# Fitting a helical minibinder to a PucR helix-turn-helix domain

A protein surface rich in leucine, isoleucine and valine, with charged groups at its margins, poses a problem of fit. A binder must cover the nonpolar side chains without crowding them, while leaving nearby charges either paired or exposed to water. The target here, a PucR C-terminal helix-turn-helix domain-containing protein from Actinomycetes, presents such a surface. All structures and binding outcomes below come from computation, and none has been measured.

Target sequence: MAAQDERRDAQLLATLRAWLGSGFSVAQTAKALTVHVNTVGQRLARIEKLTARDLRLANTRLDLQLALHVWDILQVQTP

Starting binder: SSPLGFRAFVLFVRLISRFREELLEILLEAASGEVSEEEYKKKLKKALEKMAEEIEEYIEKSDLSDEEIKEFKKLIKRFKKAIKKLS

Predicted starting complex, target first:
């Protein structure tokens, strides 16, 4: 359960990162991750549910891009 | 050192929303070349300090599960490490 939750969370973040980086293209995201477009759609729907944010809104997209940028700054290696 | 969970990311997105204007200004000034690298690091450090303080306050005042507290403390630790690197 815990290892599967971590894998799912990592897949959600990777999907979000690819989707934002491709200019919000489900098709390009699916290609980049080597998964089916339906899988991308399901993961994006899950992200909407977890964040309680509508991914179609410009402020949501902006906040998510800012969040990933700062998140990357925070990803320092821990001893 | 396990990765941060998506619950910590959700809290983080909420914080980003509250600091959106400040963060945008910092990043746009840096991207445009309007500020030095040193000034960029100083402004970013201050913003991260404010965000970390808000997480600490949220943990203290909120009714959170033990799992949530653990995840949010991991997030705080990463903020503090990044702040130290920006110094």
């Amino acid at each position: 359960m815990a290892a599967q939750d971590e894998r799912r969370d990592a897949q959600l973040l990777a999907t979000l990162r690819a989707w934002l980086g491709s200019g919000f293209s489900v098709a390009q995201t699916a290609k980049a991750l080597t998964v089916h477009v339906n899988t991308v759609g399901q993961r994006l729907a899950r992200i909407e549910k977890l964040t309680a944010r509508d991914l179609r809104l410009a402020n949501t997209r902006l906040d998510l891009q800012l969040a990933l940028h700062v998140w990357d700054i925070l990803q320092v290696q821990t001893p | 050192s396990s990765p941060l969970g998506f619950r910590a990311f959700v809290l983080f997105v909420r914080l980003i929303s509250r600091f959106r204007e400040e963060l945008l200004e910092i990043l746009l000034e840096a991207a445009s070349g309007e500020v030095s690298e040193e000034e960029y690091k100083k402004k970013l450090k201050k913003a991260l300090e404010k965000m970390a303080e808000e997480i600490e306050e949220y943990i203290e005042k909120s009714d959170l599960s033990d799992e949530e507290i653990k995840e949010f403390k991991k997030l705080i630790k990463r903020f503090k490490k990044a702040i130290k690197k920006l110094s």

The binder has three helices and meets the target mainly through the first. Each round mutates the current lead, initially the starting binder, and compares the result with it.

## Round 1: R20A

R20A is predicted to be harmful. On the binder's first helix, R20 forms a salt bridge with target D63 and touches L62, although it also lies near the like charge of target R53. Alanine only grazes target D63 and L66. Losing the salt bridge and the long side chain apparently outweighs any relief from repulsion, so arginine stays.

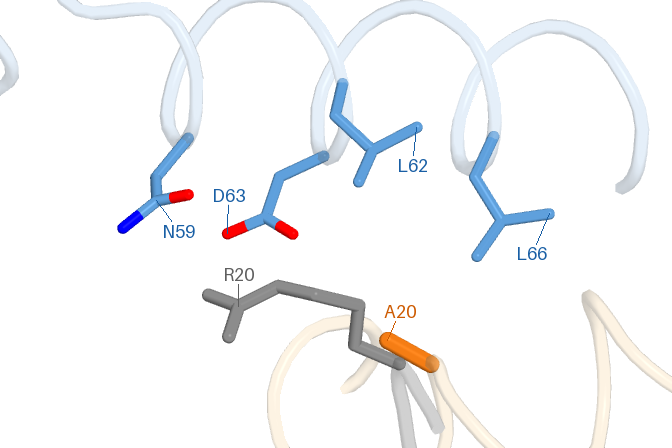
R20A is shown beside target N59, L62, D63 and L66, with the old side chain gray, the new one orange and target residues blue. Dashes in these pictures mark polar contacts in a single prediction; the text goes by what most predictions agree on, which may be fewer bonds.

## Round 2: L4M

L4M leaves predicted binding about the same. Leucine and methionine both rest against target W71 from the binder's N-terminal loop, suggesting that either nonpolar chain suffices. The current lead retains leucine.

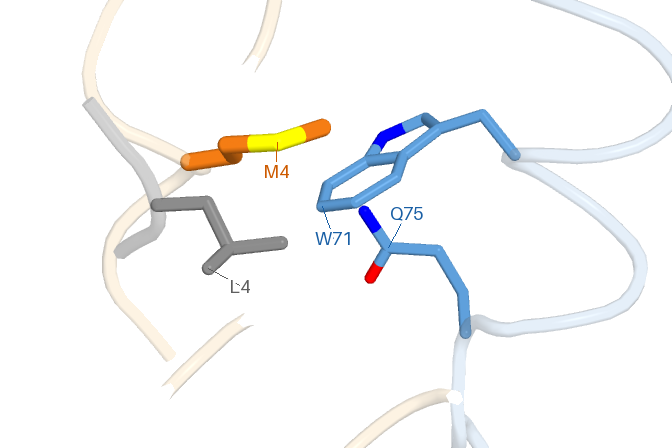
L4M is shown with target W71 and Q75.

## Round 3: I16V

With I16V, predicted binding is stronger. Isoleucine in the first helix contacts target D63, L66, A67 and V70, whereas valine keeps only L66 and A67. Nearby, binder L23 gains target L66 and binder R20 loses L62. The shorter side chain may let the helix settle more comfortably, though the contacts alone do not establish this. The variant becomes the current lead.

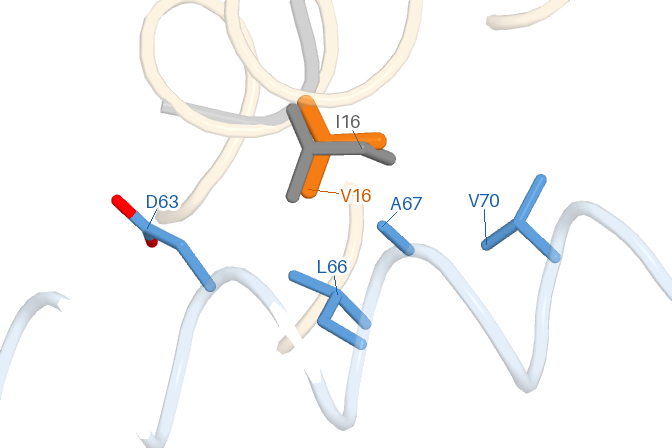
I16V is shown with target D63, L66, A67 and V70.

## Round 4: K85R

The predicted effect of K85R is roughly neutral. Near the end of the binder's third helix, a hydrogen bond from lysine to target Q75 gives way to one from arginine to the backbone of target I73. These polar contacts seem interchangeable, and lysine is kept.

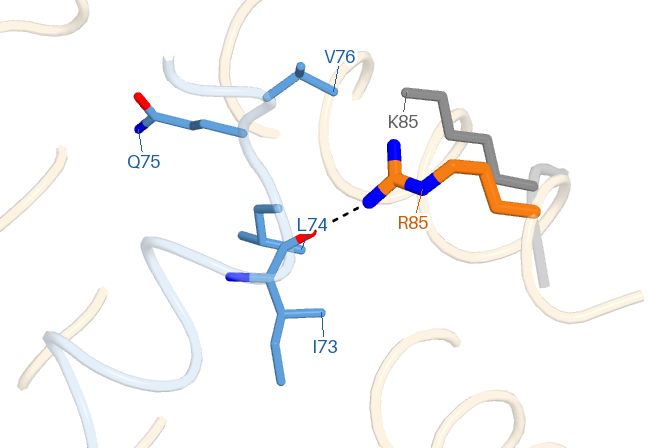
K85R is shown with target I73, L74, Q75 and V76.

## Round 5: F6L

Predicted binding is weaker after F6L. At the start of the first helix, phenylalanine lies among target D9, L12, L13, I47 and L50. Leucine preserves the backbone hydrogen bond to D9 but no longer reaches L13 or I47, and binder F9 loses target A67. The pocket is probably underfilled, and new contacts between binder K85 and target Q77 do not compensate. F6 remains.

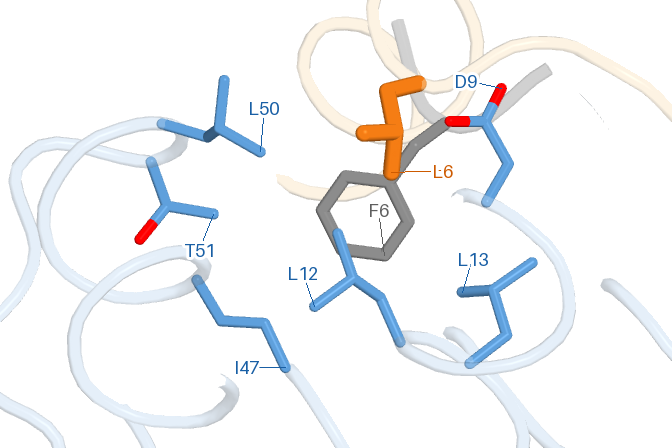
F6L is shown with target D9, L12, L13, I47, L50 and T51.

## Round 6: F12L

F12L has a positive predicted effect. Leucine retains this first-helix position's contacts with target A67, V70 and W71 but gives up L74. Binder A8 now meets target W71, V16 meets D63 and R20 meets N59, while binder L23 and L48 lose target L66 and L74, respectively. Removing the rigid ring plausibly allows the helix to seat better against the target. The current lead now carries I16V+F12L.

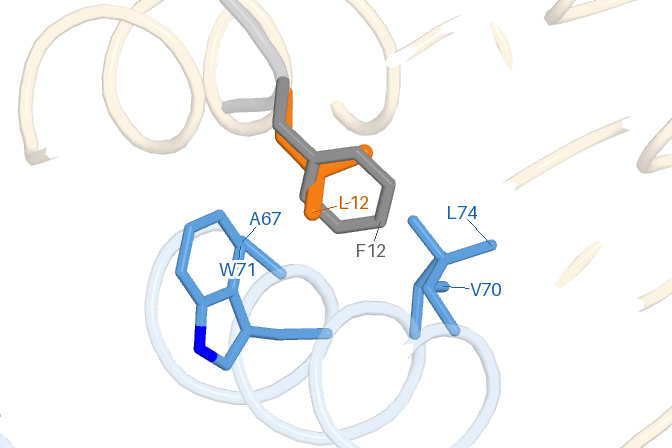
F12L is shown with target A67, V70, W71 and L74.

## Round 7: V13R

V13R is predicted to be harmless, with no clear benefit. Valine in the first helix touches target L64. Arginine extends further to T51, R53 and A67 and forms a salt bridge with D63, but it also brings its positive charge near target R53. Attraction and repulsion may cancel, and the current lead keeps valine.

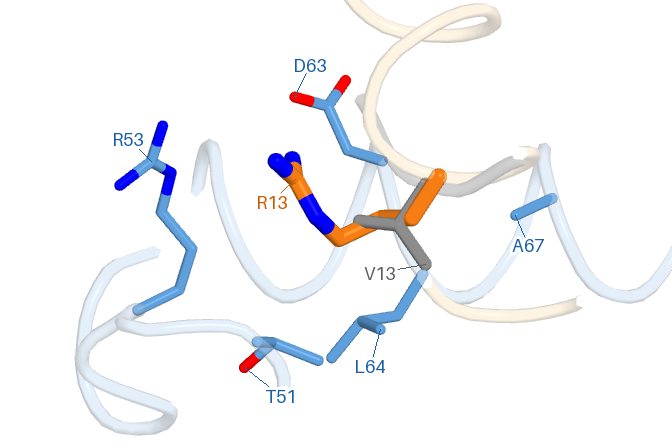
V13R is shown with target T51, R53, D63, L64 and A67.

## Round 8: L23V

For L23V, the predicted effect is negligible. Leucine, further along the first helix, only skims target V70. Valine contacts target L66 instead, and binder V13 gains A67. This position appears to contribute little with either side chain, and leucine stays.

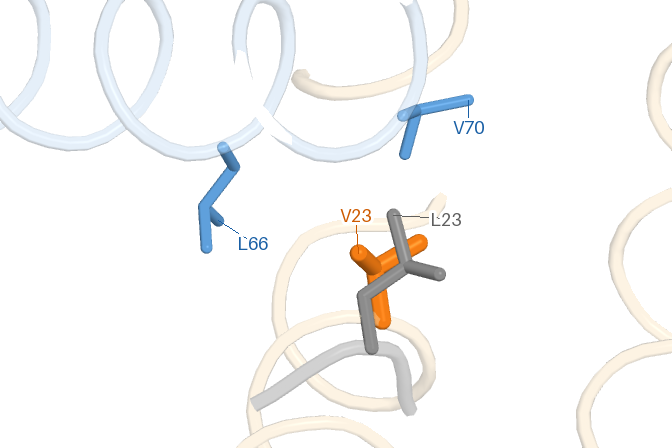
L23V is shown with target L66 and V70.

## Round 9: L24I

Predicted binding hardly changes with L24I. Both isomers lie against target L62 and L66, so this part of the first helix seems to tolerate a shift in branching. The mutation is not carried forward.

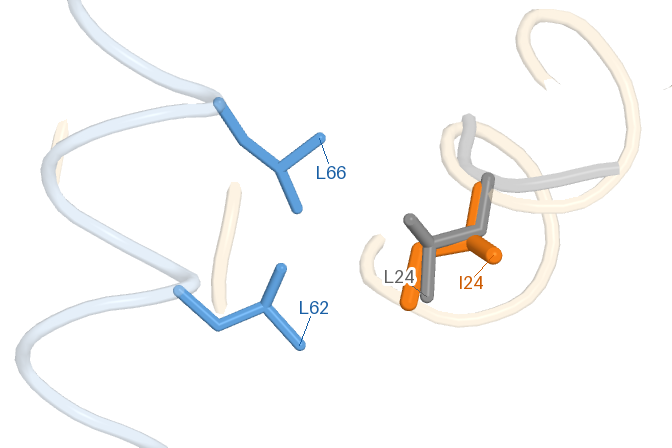
L24I is shown with target L62 and L66.

## Round 10: F9N

F9N is predicted to be very harmful. The first-helix phenylalanine occupies a pocket lined by target L13, L16, L64, A67, L68 and W71, where asparagine makes no lasting contact. Binder F6 also loses target L13, I47 and its hydrogen bond to D9, while the third helix gains contacts with target W71 and T78. A small polar amide probably cannot fill this nonpolar cavity, which unsettles the neighbouring interface. F9 is retained.

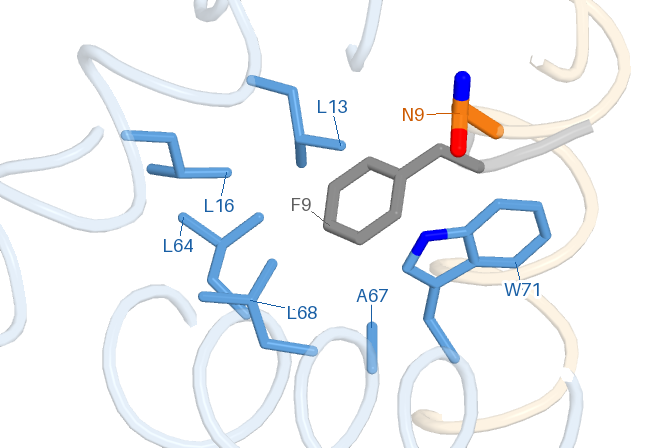
F9N is shown with target L13, L16, L64, A67, L68 and W71.

## Round 11: F9Y

F9Y yields about the same predicted binding as the current lead. Tyrosine preserves the pocket contacts of phenylalanine and adds a hydrogen bond to the backbone of target L64. That bond may merely repay the cost of taking a hydroxyl group out of water. Phenylalanine stays.

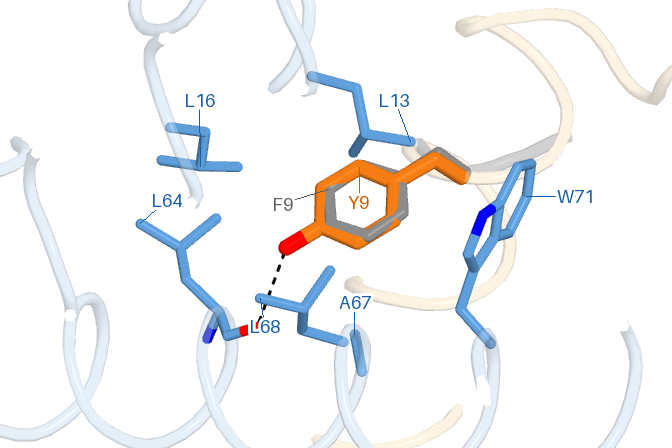
F9Y is shown with target L13, L16, L64, A67, L68 and W71.

## Round 12: G5M

The predicted effect of G5M is strongly negative. Glycine, in the loop just before the first helix, sits at the edge of contact with target D9 and W71. Methionine rests against W71 and binder V13 gains target A67, so the contacts do not explain the decline. The loop may need the small size or backbone freedom of glycine, which is kept.

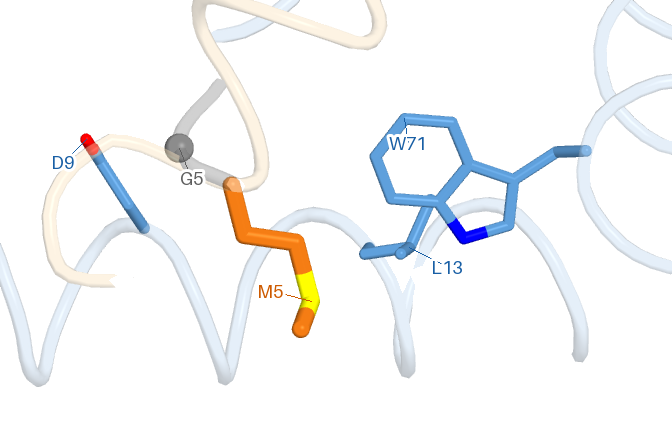
G5M is shown with target D9, L13 and W71.

## Round 13: F9W

With F9W, predicted binding is much weaker. Tryptophan touches the same target residues as phenylalanine, so no missing contact accounts for the result. Given the outcomes for asparagine and tyrosine, the pocket probably suits a single aromatic ring and is strained by the broader indole. The current lead is unchanged.

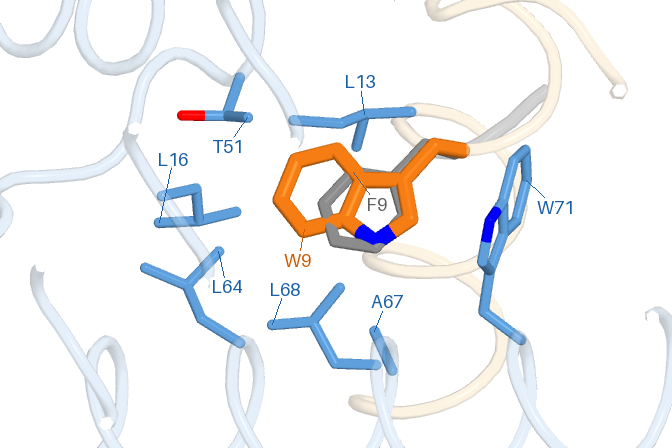
F9W is shown with target L13, L16, T51, L64, A67, L68 and W71.

## Round 14: F79L

F79L is predicted to make little difference. Leucine preserves the third helix's contact with target L74, and binder V13 gains target A67. An aromatic ring seems unnecessary here, but without a gain F79 remains.

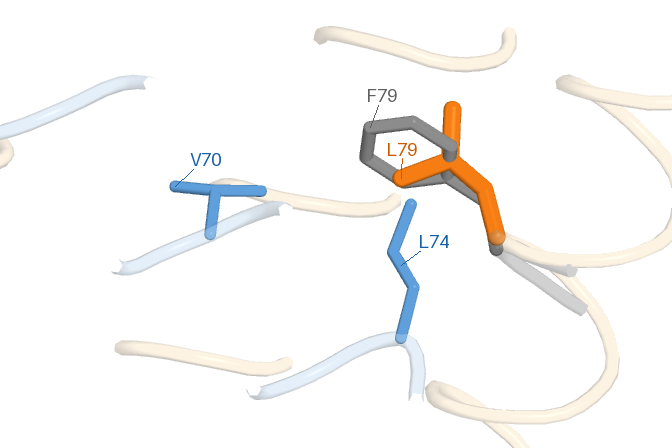
F79L is shown with target V70 and L74.

## Round 15: K70R

K70R has no appreciable predicted effect. Neither side chain at this third-helix position contacts the target consistently, and the positive charge is conserved, which probably explains the indifference. Lysine is retained.

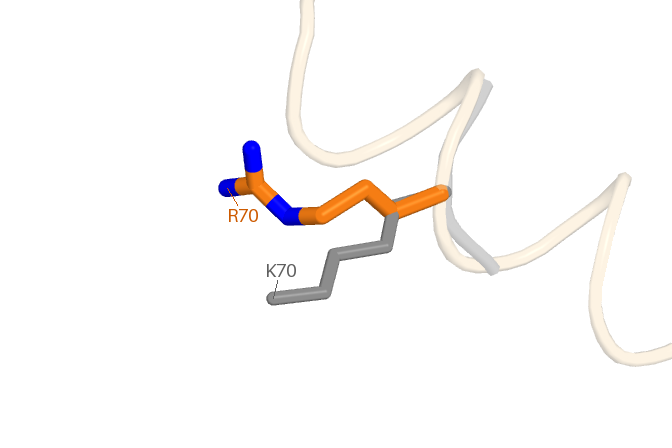
K70R is shown with no target residue near enough to draw.

## Round 16: F79V

F79V is predicted to be harmless. Valine, like phenylalanine and leucine, reaches target L74, suggesting that a modest nonpolar side chain is enough at this position. It brings no clear advantage and is not adopted.

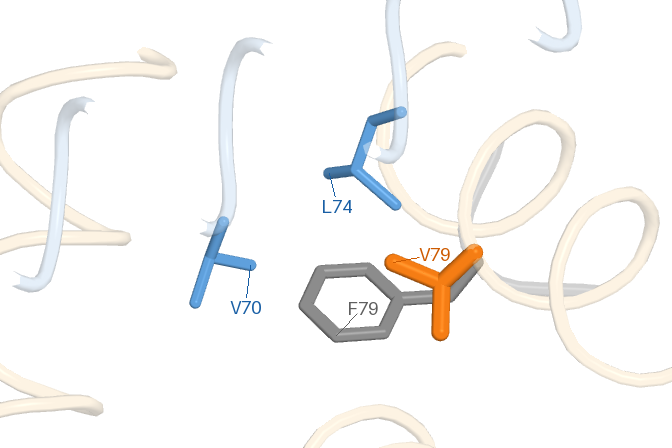
F79V is shown with target V70 and L74.

## The final design

The best design carries I16V+F12L. Its predicted binding is much stronger than that of the starting binder, and its interface is modelled with confidence.

Final binder: SSPLGFRAFVLLVRLVSRFREELLEILLEAASGEVSEEEYKKKLKKALEKMAEEIEEYIEKSDLSDEEIKEFKKLIKRFKKAIKKLS

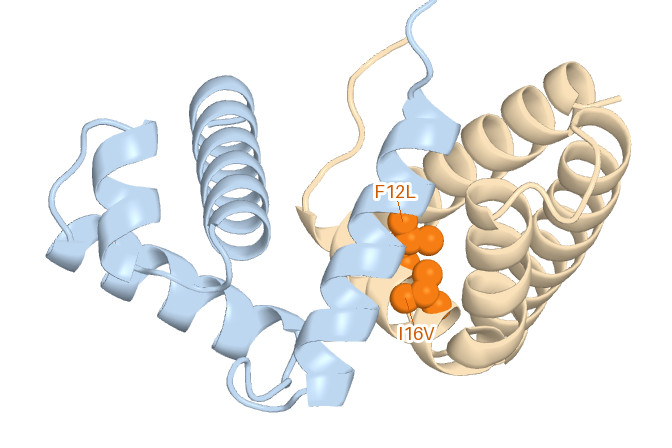
The whole final complex is shown with the target pale blue, the binder pale orange and the side chains changed by I16V+F12L as orange spheres.

## What this target wants from a binder

The predictions favor an interface carried by the binder's first helix, with side-chain size matched to each site. Binder position 9 prefers phenylalanine or tyrosine in the pocket around target L13, L16, L64 and L68, and position 6 prefers phenylalanine for reaching target L13 and I47. Along target L66, A67 and V70, smaller aliphatic residues are favored: leucine at binder position 12 and valine at 16. Arginine at binder position 20 supplies a salt bridge to target D63, while another at position 13 adds no clear benefit.

Binder positions 4, 23, 24 and 79 accept the nonpolar replacements tried, and positions 70 and 85 accept lysine or arginine. The changes to avoid, according to the predictions, are asparagine or tryptophan at position 9 and methionine in place of G5, followed by leucine at position 6 and alanine at position 20.